Scientist: A phenylalanine sits in a loop of our target, a NAC domain-containing protein from Brassiceae, beside strands that carry both hydrophobic side chains and arginines. A helical minibinder of 93 residues is modelled against this site.

The target sequence is: MAGFGEEESGISDSEIIEGFLRPKIEGEAVAIPGLIVELGEELYTREPWLLPQTAHPILNPREWLYLGNPNRNNFPVEGVDHEGCWVRIGSAILIRSEETDEIIGGTSRFRYRFRNKGDKHALRWSNWFMKEFRLFNPTPHVICKITEKLS

The starting binder is: LSEEEKYEIAKRKTLERMEEVLKVIEKKLEKAEKAGDDELAESLRNALEFVRDLMDMLKEGKIAPENVVREVEDDMIIFGLKPEFDEILREIS

Folding the sequences together gives this model.
């Protein structure tokens, strides 16, 4: 899995779900203001390098957290491309609580694919990756970790 | 029908559907292995594991039947198996 199997952020996948996503959905305050930039559907329709890039000491370099509200019908199917899109890579991964070993949610992995302006036939894989964290109950919100991997 | 009876019917139908999904994924896995497409084969093996894990969660009451269907539909789309998935849903209704 290119770009996903090496280095994790300074915040674990389970902490993203239990420390941030679940409290947000349940209307509770999150512990760290400014860590997660709140977007909506714009997260999925803009080039990732054009999203707000707010640095935070907990995050690794070139790593950002966003709150999103995905419209699943807007994710392209492989082989059906627009100017640029997030392409899902493989199946979701189940996330377990570090304390109870219960399944607490899941994450889906995406890689951004785009076409340079003026080159209508050459789609290229970028070095921009996304992990989308969600609960398995219907909810309007997810947390997305976007990473730019250089080489 | 009571809500509990509707749930048990949906659970049973969903598990039956997922058994057929596993067969469809296994067929595509065999083709990928014969073609030497190691990256696709590995992705399909991961998909089998994911579907089996969701079935276990459903049996344990930890995920709703409709959420299993939604999660697996996303996988079937990724692997170009949406028509087969739709047929499974129609035939086991």
């Amino acid at each position: 899995m290119a770009g996903f199997g090496e280095e994790e952020s300074g915040i674990s996948d389970s902490e993203i779900i239990e420390g941030f996503l679940r409290p947000k959905i349940e209307g509770e305050a999150v512990a760290i203001p400014g860590l997660i930039v709140e977007l909506g559907e714009e997260l999925y329709t803009r080039e990732p390098w054009l999203l707000p890039q707010t640095a935070h000491p907990i995050l690794n370099p070139r790593e950002w957290l966003y709150l999103g509200n995905p419209n699943r019908n807007n994710f392209p199917v492989e082989g059906v491309d627009h100017e640029g899109c997030w392409v899902r890579i493989g199946s979701a991964i189940l996330i377990r609580s570090e304390e109870t070993d219960e399944i607490i949610g899941g994450t889906s992995r995406f890689r951004y694919r785009f076409r340079n302006k003026g080159d209508k036939h050459a789609l290229r894989w970028s070095n921009w990756f996304m992990k989308e964290f969600r609960l398995f109950n219907p909810t309007p919100h997810v947390i997305c970790k976007i990473t730019e991997k250089l080489s | 029908l009571s809500e509990e009876e509707k749930y048990e019917i949906a659970k049973r139908k969903t598990l039956e559907r997922m058994e057929e999904v596993l067969k469809v994924i296994e067929k595509k896995l065999e083709k990928a292995e014969k073609a030497g497409d190691d990256e696709l084969a590995e992705s399909l093996r991961n998909a089998l594991e994911f579907v089996r894990d969701l079935m276990d969660m459903l049996k344990e009451g930890k995920i709703a039947p409709e959420n299993v269907v939604r999660e697996v539909e996303d996988d079937m789309i990724i692997f170009g198996l949406k028509p087969e998935f739709d047929e499974i849903l129609r035939e086991i209704s």

Colleague: Every structure and outcome here is computed, and none rests on a binding measurement. Each design is compared with the template, meaning the best binder so far, which at first is the starting sequence.

Scientist: What does the replacement F50->Y do in the binder's second helix?

Colleague: Predicted binding is greatly reduced. F50 rests against the target's S91, A92 and L94, whereas the tyrosine design has no reliable placement. Tyrosine adds only a hydroxyl, so I infer that this patch lacks either the room or a hydrogen-bond partner for it.

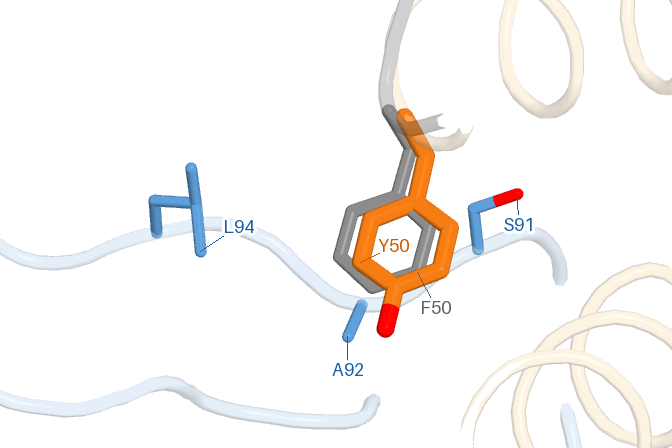
F50->Y overlaid on the template's pose near target S91, A92 and L94, with the old side chain gray, the new one orange and target residues blue. Each close-up shows one of several predicted models, with close polar atoms joined by dashes; the description keeps to bonds found in a majority of the models.

Scientist: What about R70->P, E71->L and D74->N together, in the third helix?

Colleague: They leave predicted binding sharply reduced, with the complex uncertain. In the template, R70 grazes target R72, E71 forms a salt bridge with target R134 and lies against F136, and D74 pairs with target R72 and R88. Both acidic charges go, and proline can distort a helix, but this design cannot separate those effects.

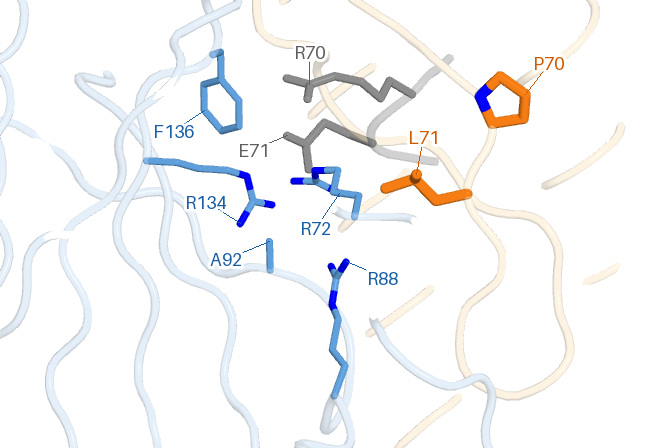
E71->L and R70->P overlaid on the template's pose, with target R72, R88, A92, R134 and F136.

Scientist: And M57->Q in the second helix, I63->F in the following loop, and D74->S?

Colleague: Predicted binding is again far reduced. M57 contacts the target's L94, I103 and F136, I63 also meets F136, and D74 supplies its salt bridges. No dependable pose shows what their replacements do. Added polarity, added bulk and lost charge could each contribute.

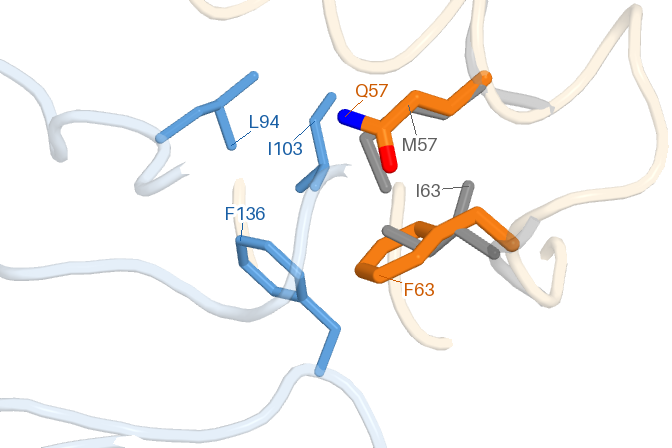
M57->Q and I63->F overlaid on the template's pose, with target L94, I103 and F136.

Scientist: How does M57->R fare alone?

Colleague: It gives a large reduction in predicted binding, and the binder no longer settles convincingly. Methionine is flexible and nonpolar, which suits the target's L94, I103 and F136. Arginine would bring a charge into that oily cluster, where shedding its water is probably costly.

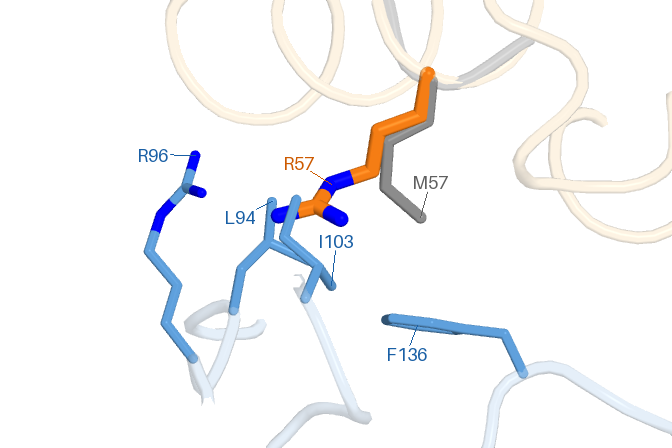
M57->R overlaid on the template's pose, with target L94, R96, I103 and F136.

Scientist: What happens with E19->R, in the first helix?

Colleague: Predicted binding is essentially unchanged, so the template stays. Neither side chain makes lasting contact with the target. The pose shifts, with binder F50 leaving target S91 and binder M57 leaving target L94, which suggests that those particular contacts are dispensable.

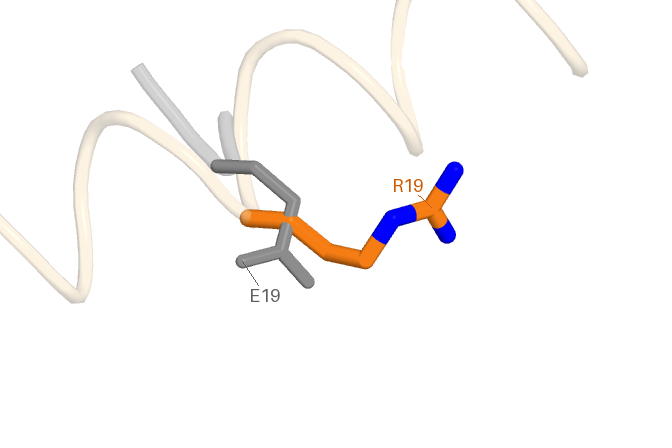
E19->R on the binder, with no target residue near enough to draw.

Scientist: And I78->Q, in the third helix?

Colleague: On this template, predicted binding is strongly reduced. I78 leans on target R88, whose long side chain offers some nonpolar surface. Losing that fit may be the cause, but the glutamine design is placed too uncertainly to tell.

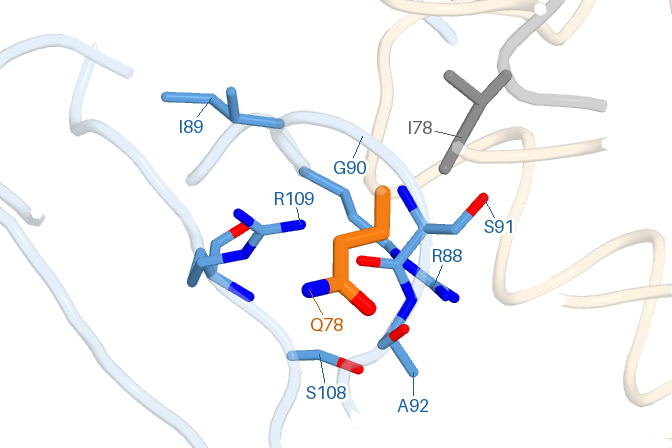
I78->Q overlaid on the template's pose, with target R88 through A92, S108 and R109.

Scientist: What does F50->V do?

Colleague: Predicted binding is heavily reduced, and no trustworthy pose emerges. Valine is hydrophobic, but probably too short to cover target S91, A92 and L94 as the ring does, and it is less comfortable in a helix. Taken with tyrosine, this suggests a need for a large, wholly nonpolar side chain.

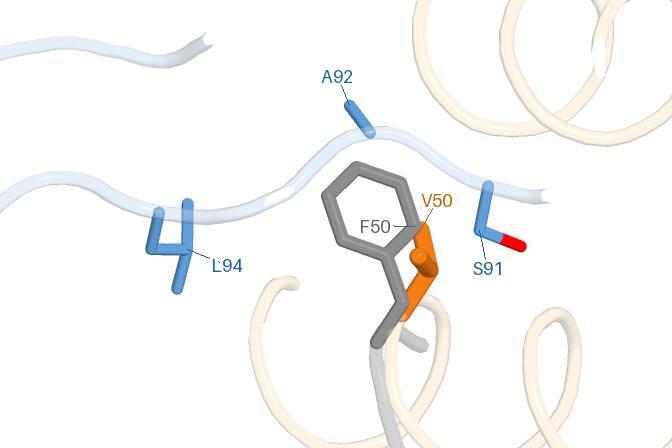
F50->V overlaid on the template's pose, with target S91, A92 and L94.

Scientist: How about A47->L, a turn earlier in the second helix?

Colleague: That also greatly reduces predicted binding. A47 only brushes target S91, and with leucine the binding arrangement becomes doubtful. The likely reading is that space is tight, so a residue making little contact can still matter by being small.

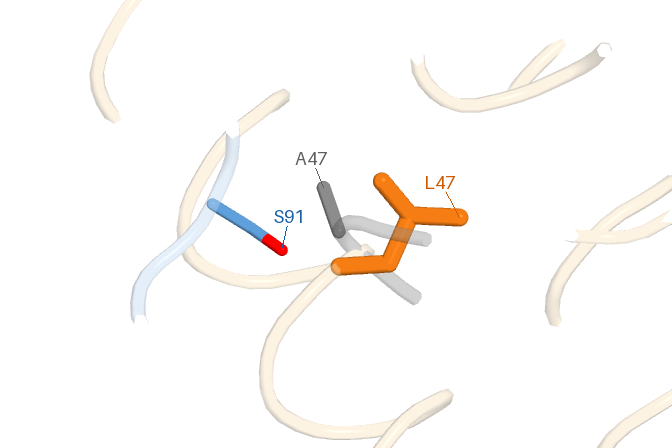
A47->L beside target S91.

Scientist: What is the effect of I63->K, in the loop?

Colleague: Predicted binding is much reduced, with no clear pose. Isoleucine lays a branched hydrocarbon against the ring of target F136. Lysine presumably covers that ring less well, while bringing a charge to a nonpolar contact.

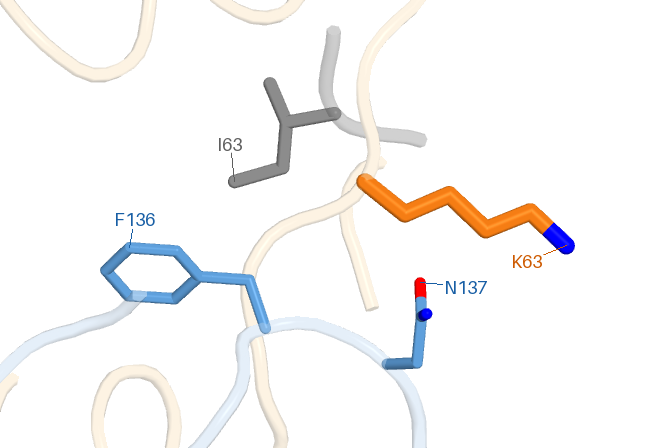
I63->K overlaid on the template's pose, with target F136 and N137.

Scientist: And its neighbour, K62->R?

Colleague: Predicted binding is about unchanged, and the template keeps lysine. K62 has no consistent target contact here, while arginine just reaches target E102 and I103. Binder M57 also loses its contact with target L94. Either positive side chain seems acceptable.

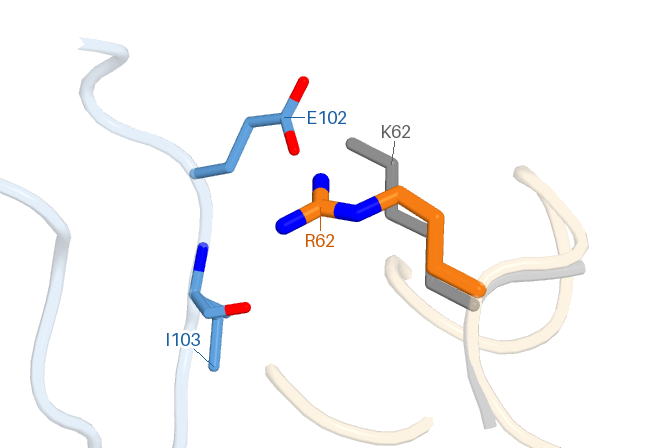
K62->R beside target E102 and I103.

Scientist: What comes of combining F50->V, D75->T and I78->Q?

Colleague: Predicted binding is severely reduced and the placement is unresolved. Besides altering the F50 and I78 contacts, this removes D75 from the third helix, where it forms a salt bridge with target R88 and both touches and hydrogen-bonds to S91. The other two replacements each reduce predicted binding alone, so threonine's own effect is unknown.

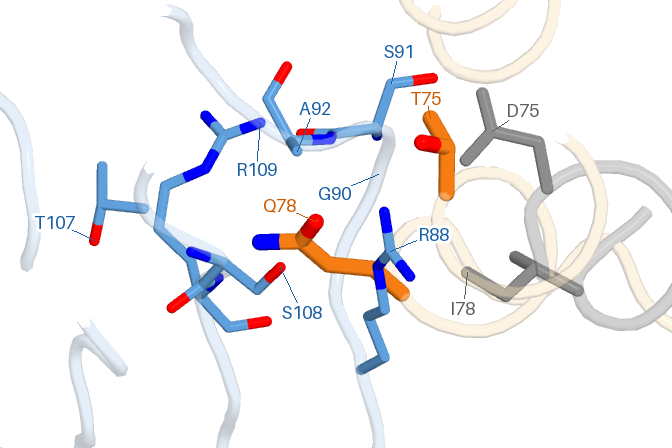
I78->Q and D75->T overlaid on the template's pose, with target residues including R88, G90, S91 and A92.

Scientist: What about I77->V, in the third helix?

Colleague: Predicted binding is improved, and this design becomes the template. Neither isoleucine nor valine steadily touches the target, but the pose shifts. Binder I78 gains contact with target G90, while F50 loses target S91 and M57 loses target L94. The smaller side chain may let the helices seat differently, though direct contacts don't explain the gain.

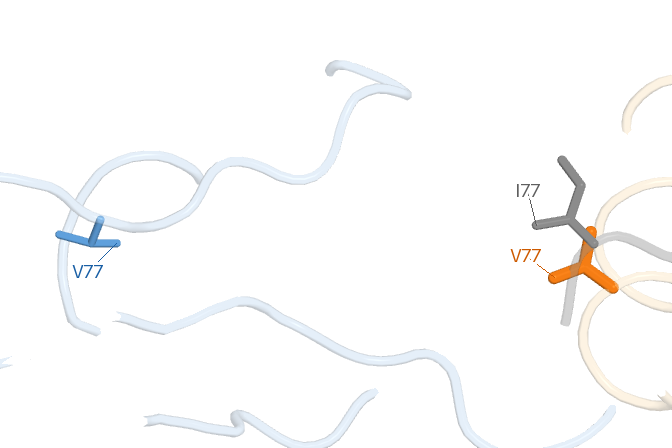
The binder's I77->V, drawn with the target's own V77.

Scientist: With valine carried forward, what does E71->A do?

Colleague: It sharply reduces predicted binding and leaves the pose in doubt. E71 pairs with target R134 and lies against F136, and alanine has neither the charge nor the reach for that. Since this replacement stands alone, it points to the glutamate itself, although either role could be the important one.

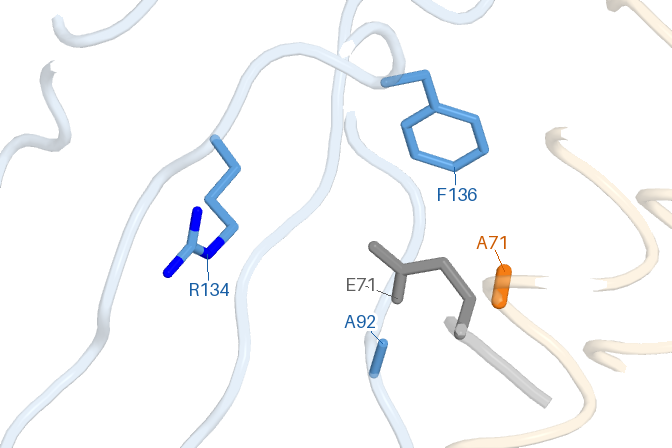
E71->A with target A92, R134 and F136.

Scientist: And S43->D, in the second helix?

Colleague: Here predicted binding is improved, so D43 joins V77 in the template. Serine skims target S91, and aspartate lightly meets both G90 and S91. Elsewhere, binder D75 gains a hydrogen bond to the backbone of target A92, and binder F79 settles against S91. The benefit may come from closer seating along this stretch of the target.

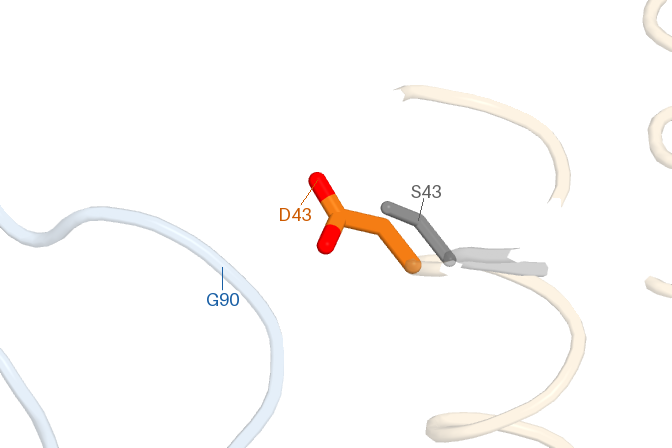
S43->D beside target G90.

Scientist: How does D74->N fare by itself on that template?

Colleague: Predicted binding is greatly reduced, with no credible arrangement of the complex. D74 forms a salt bridge with target R72 in this template. Asparagine is nearly the same size but neutral, so the negative charge appears to matter near the target's arginines.

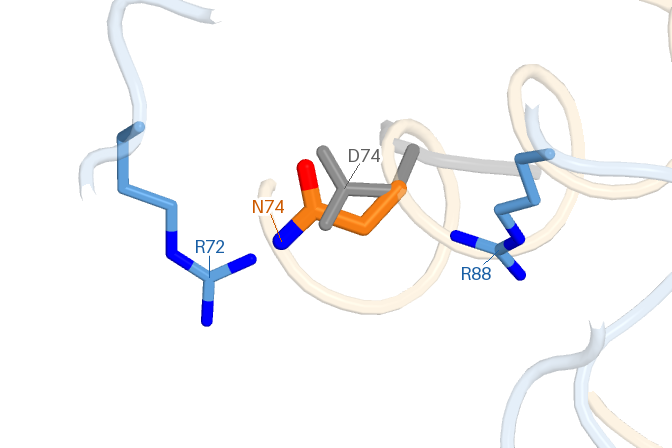
D74->N overlaid on the template's pose, with target R72 and R88.

Scientist: What does K62->E do?

Colleague: The reduction in predicted binding is large. In the current template, K62 forms a salt bridge with target E102, and the glutamate design cannot be placed reliably. Reversing the charge probably turns attraction into repulsion, which fits the earlier tolerance of arginine.

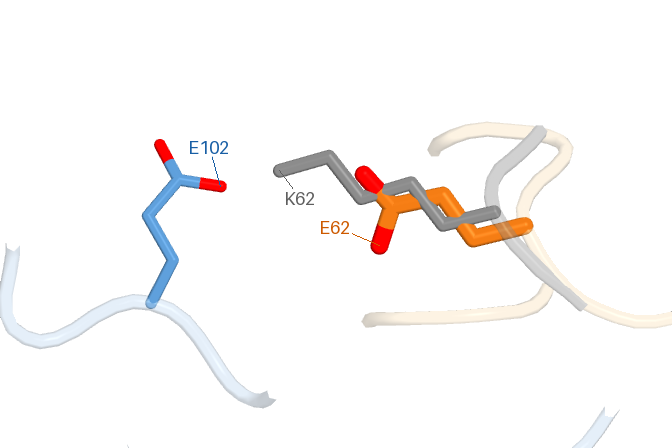
K62->E overlaid on the template's pose, with target E102.

Scientist: What about D53->G in the second helix, together with D75->E and I78->Q?

Colleague: Predicted binding is greatly improved, and all three enter the template. D53 lies against target L94 and I103 and pairs with R96, whereas glycine only grazes L94 and I103. E75 keeps the aspartate's salt bridge to target R88 and its hydrogen bond to the A92 backbone, but gives up S91 and rests on A92. Where I78 simply touches target R88 and G90, Q78 hydrogen-bonds to the backbone of both and still lies along R88.

Elsewhere, binder N46 gains contact with target I93, and binder F50 with I93 and F136. Binder D74 loses its salt bridge to target R72, so that pairing is not essential in every setting. No single replacement can take the credit. Since I78->Q alone reduces predicted binding on the starting template, I infer that its amide needs suitable surroundings to reach the target's backbone.

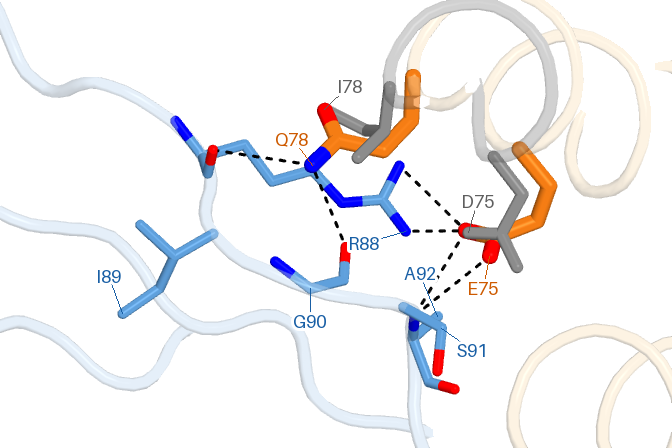
D75->E and I78->Q with target R88, I89, G90, S91 and A92.

Scientist: Which design is best overall?

Colleague: That one, which carries S43->D, D53->G, D75->E, I77->V and I78->Q. Its predicted binding is greatly improved over the start, and its interface is modelled with confidence.

Its sequence is: LSEEEKYEIAKRKTLERMEEVLKVIEKKLEKAEKAGDDELAEDLRNALEFVRGLMDMLKEGKIAPENVVREVEDEMVQFGLKPEFDEILREIS

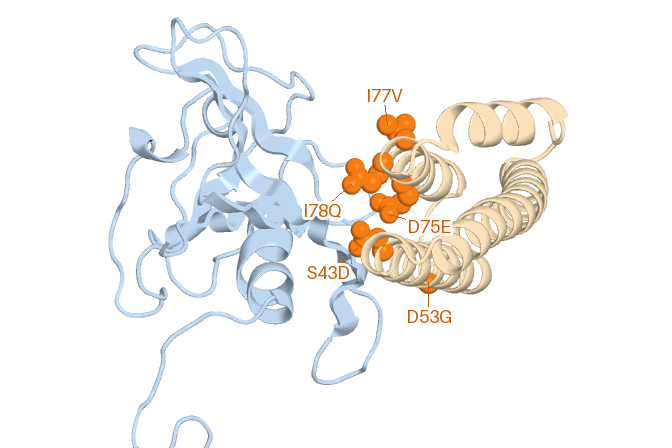
The whole final complex, with the target pale blue, the binder pale orange and the side chains that differ from the start as orange spheres.

Scientist: So what does this target want from a binder?

Colleague: The predictions favor a nonpolar cradle around target F136, formed by binder F50, L54, M57 and I63. Phenylalanine at 50 also covers target A92, I93 and L94, and methionine at 57 reaches I103. Binder N67 adds a hydrogen bond to the F136 backbone, although no replacement tests it or L54.

Around that centre they favor complementary charges: a positive side chain at binder position 62 for target E102, glutamate at 71 for R134, and acids at 74 and 75 near R88. Along the target's backbone from R88 to A92, they favor hydrogen bonds from binder E75 and Q78, supported only as a set with G53, on a template holding D43 and V77.

They disfavor a hydroxyl or a short side chain at binder position 50, bulk at 47, positive charge at 57 or 63, negative charge at 62, removal of the acid at 71 or 74, and glutamine at 78 without the accompanying replacements.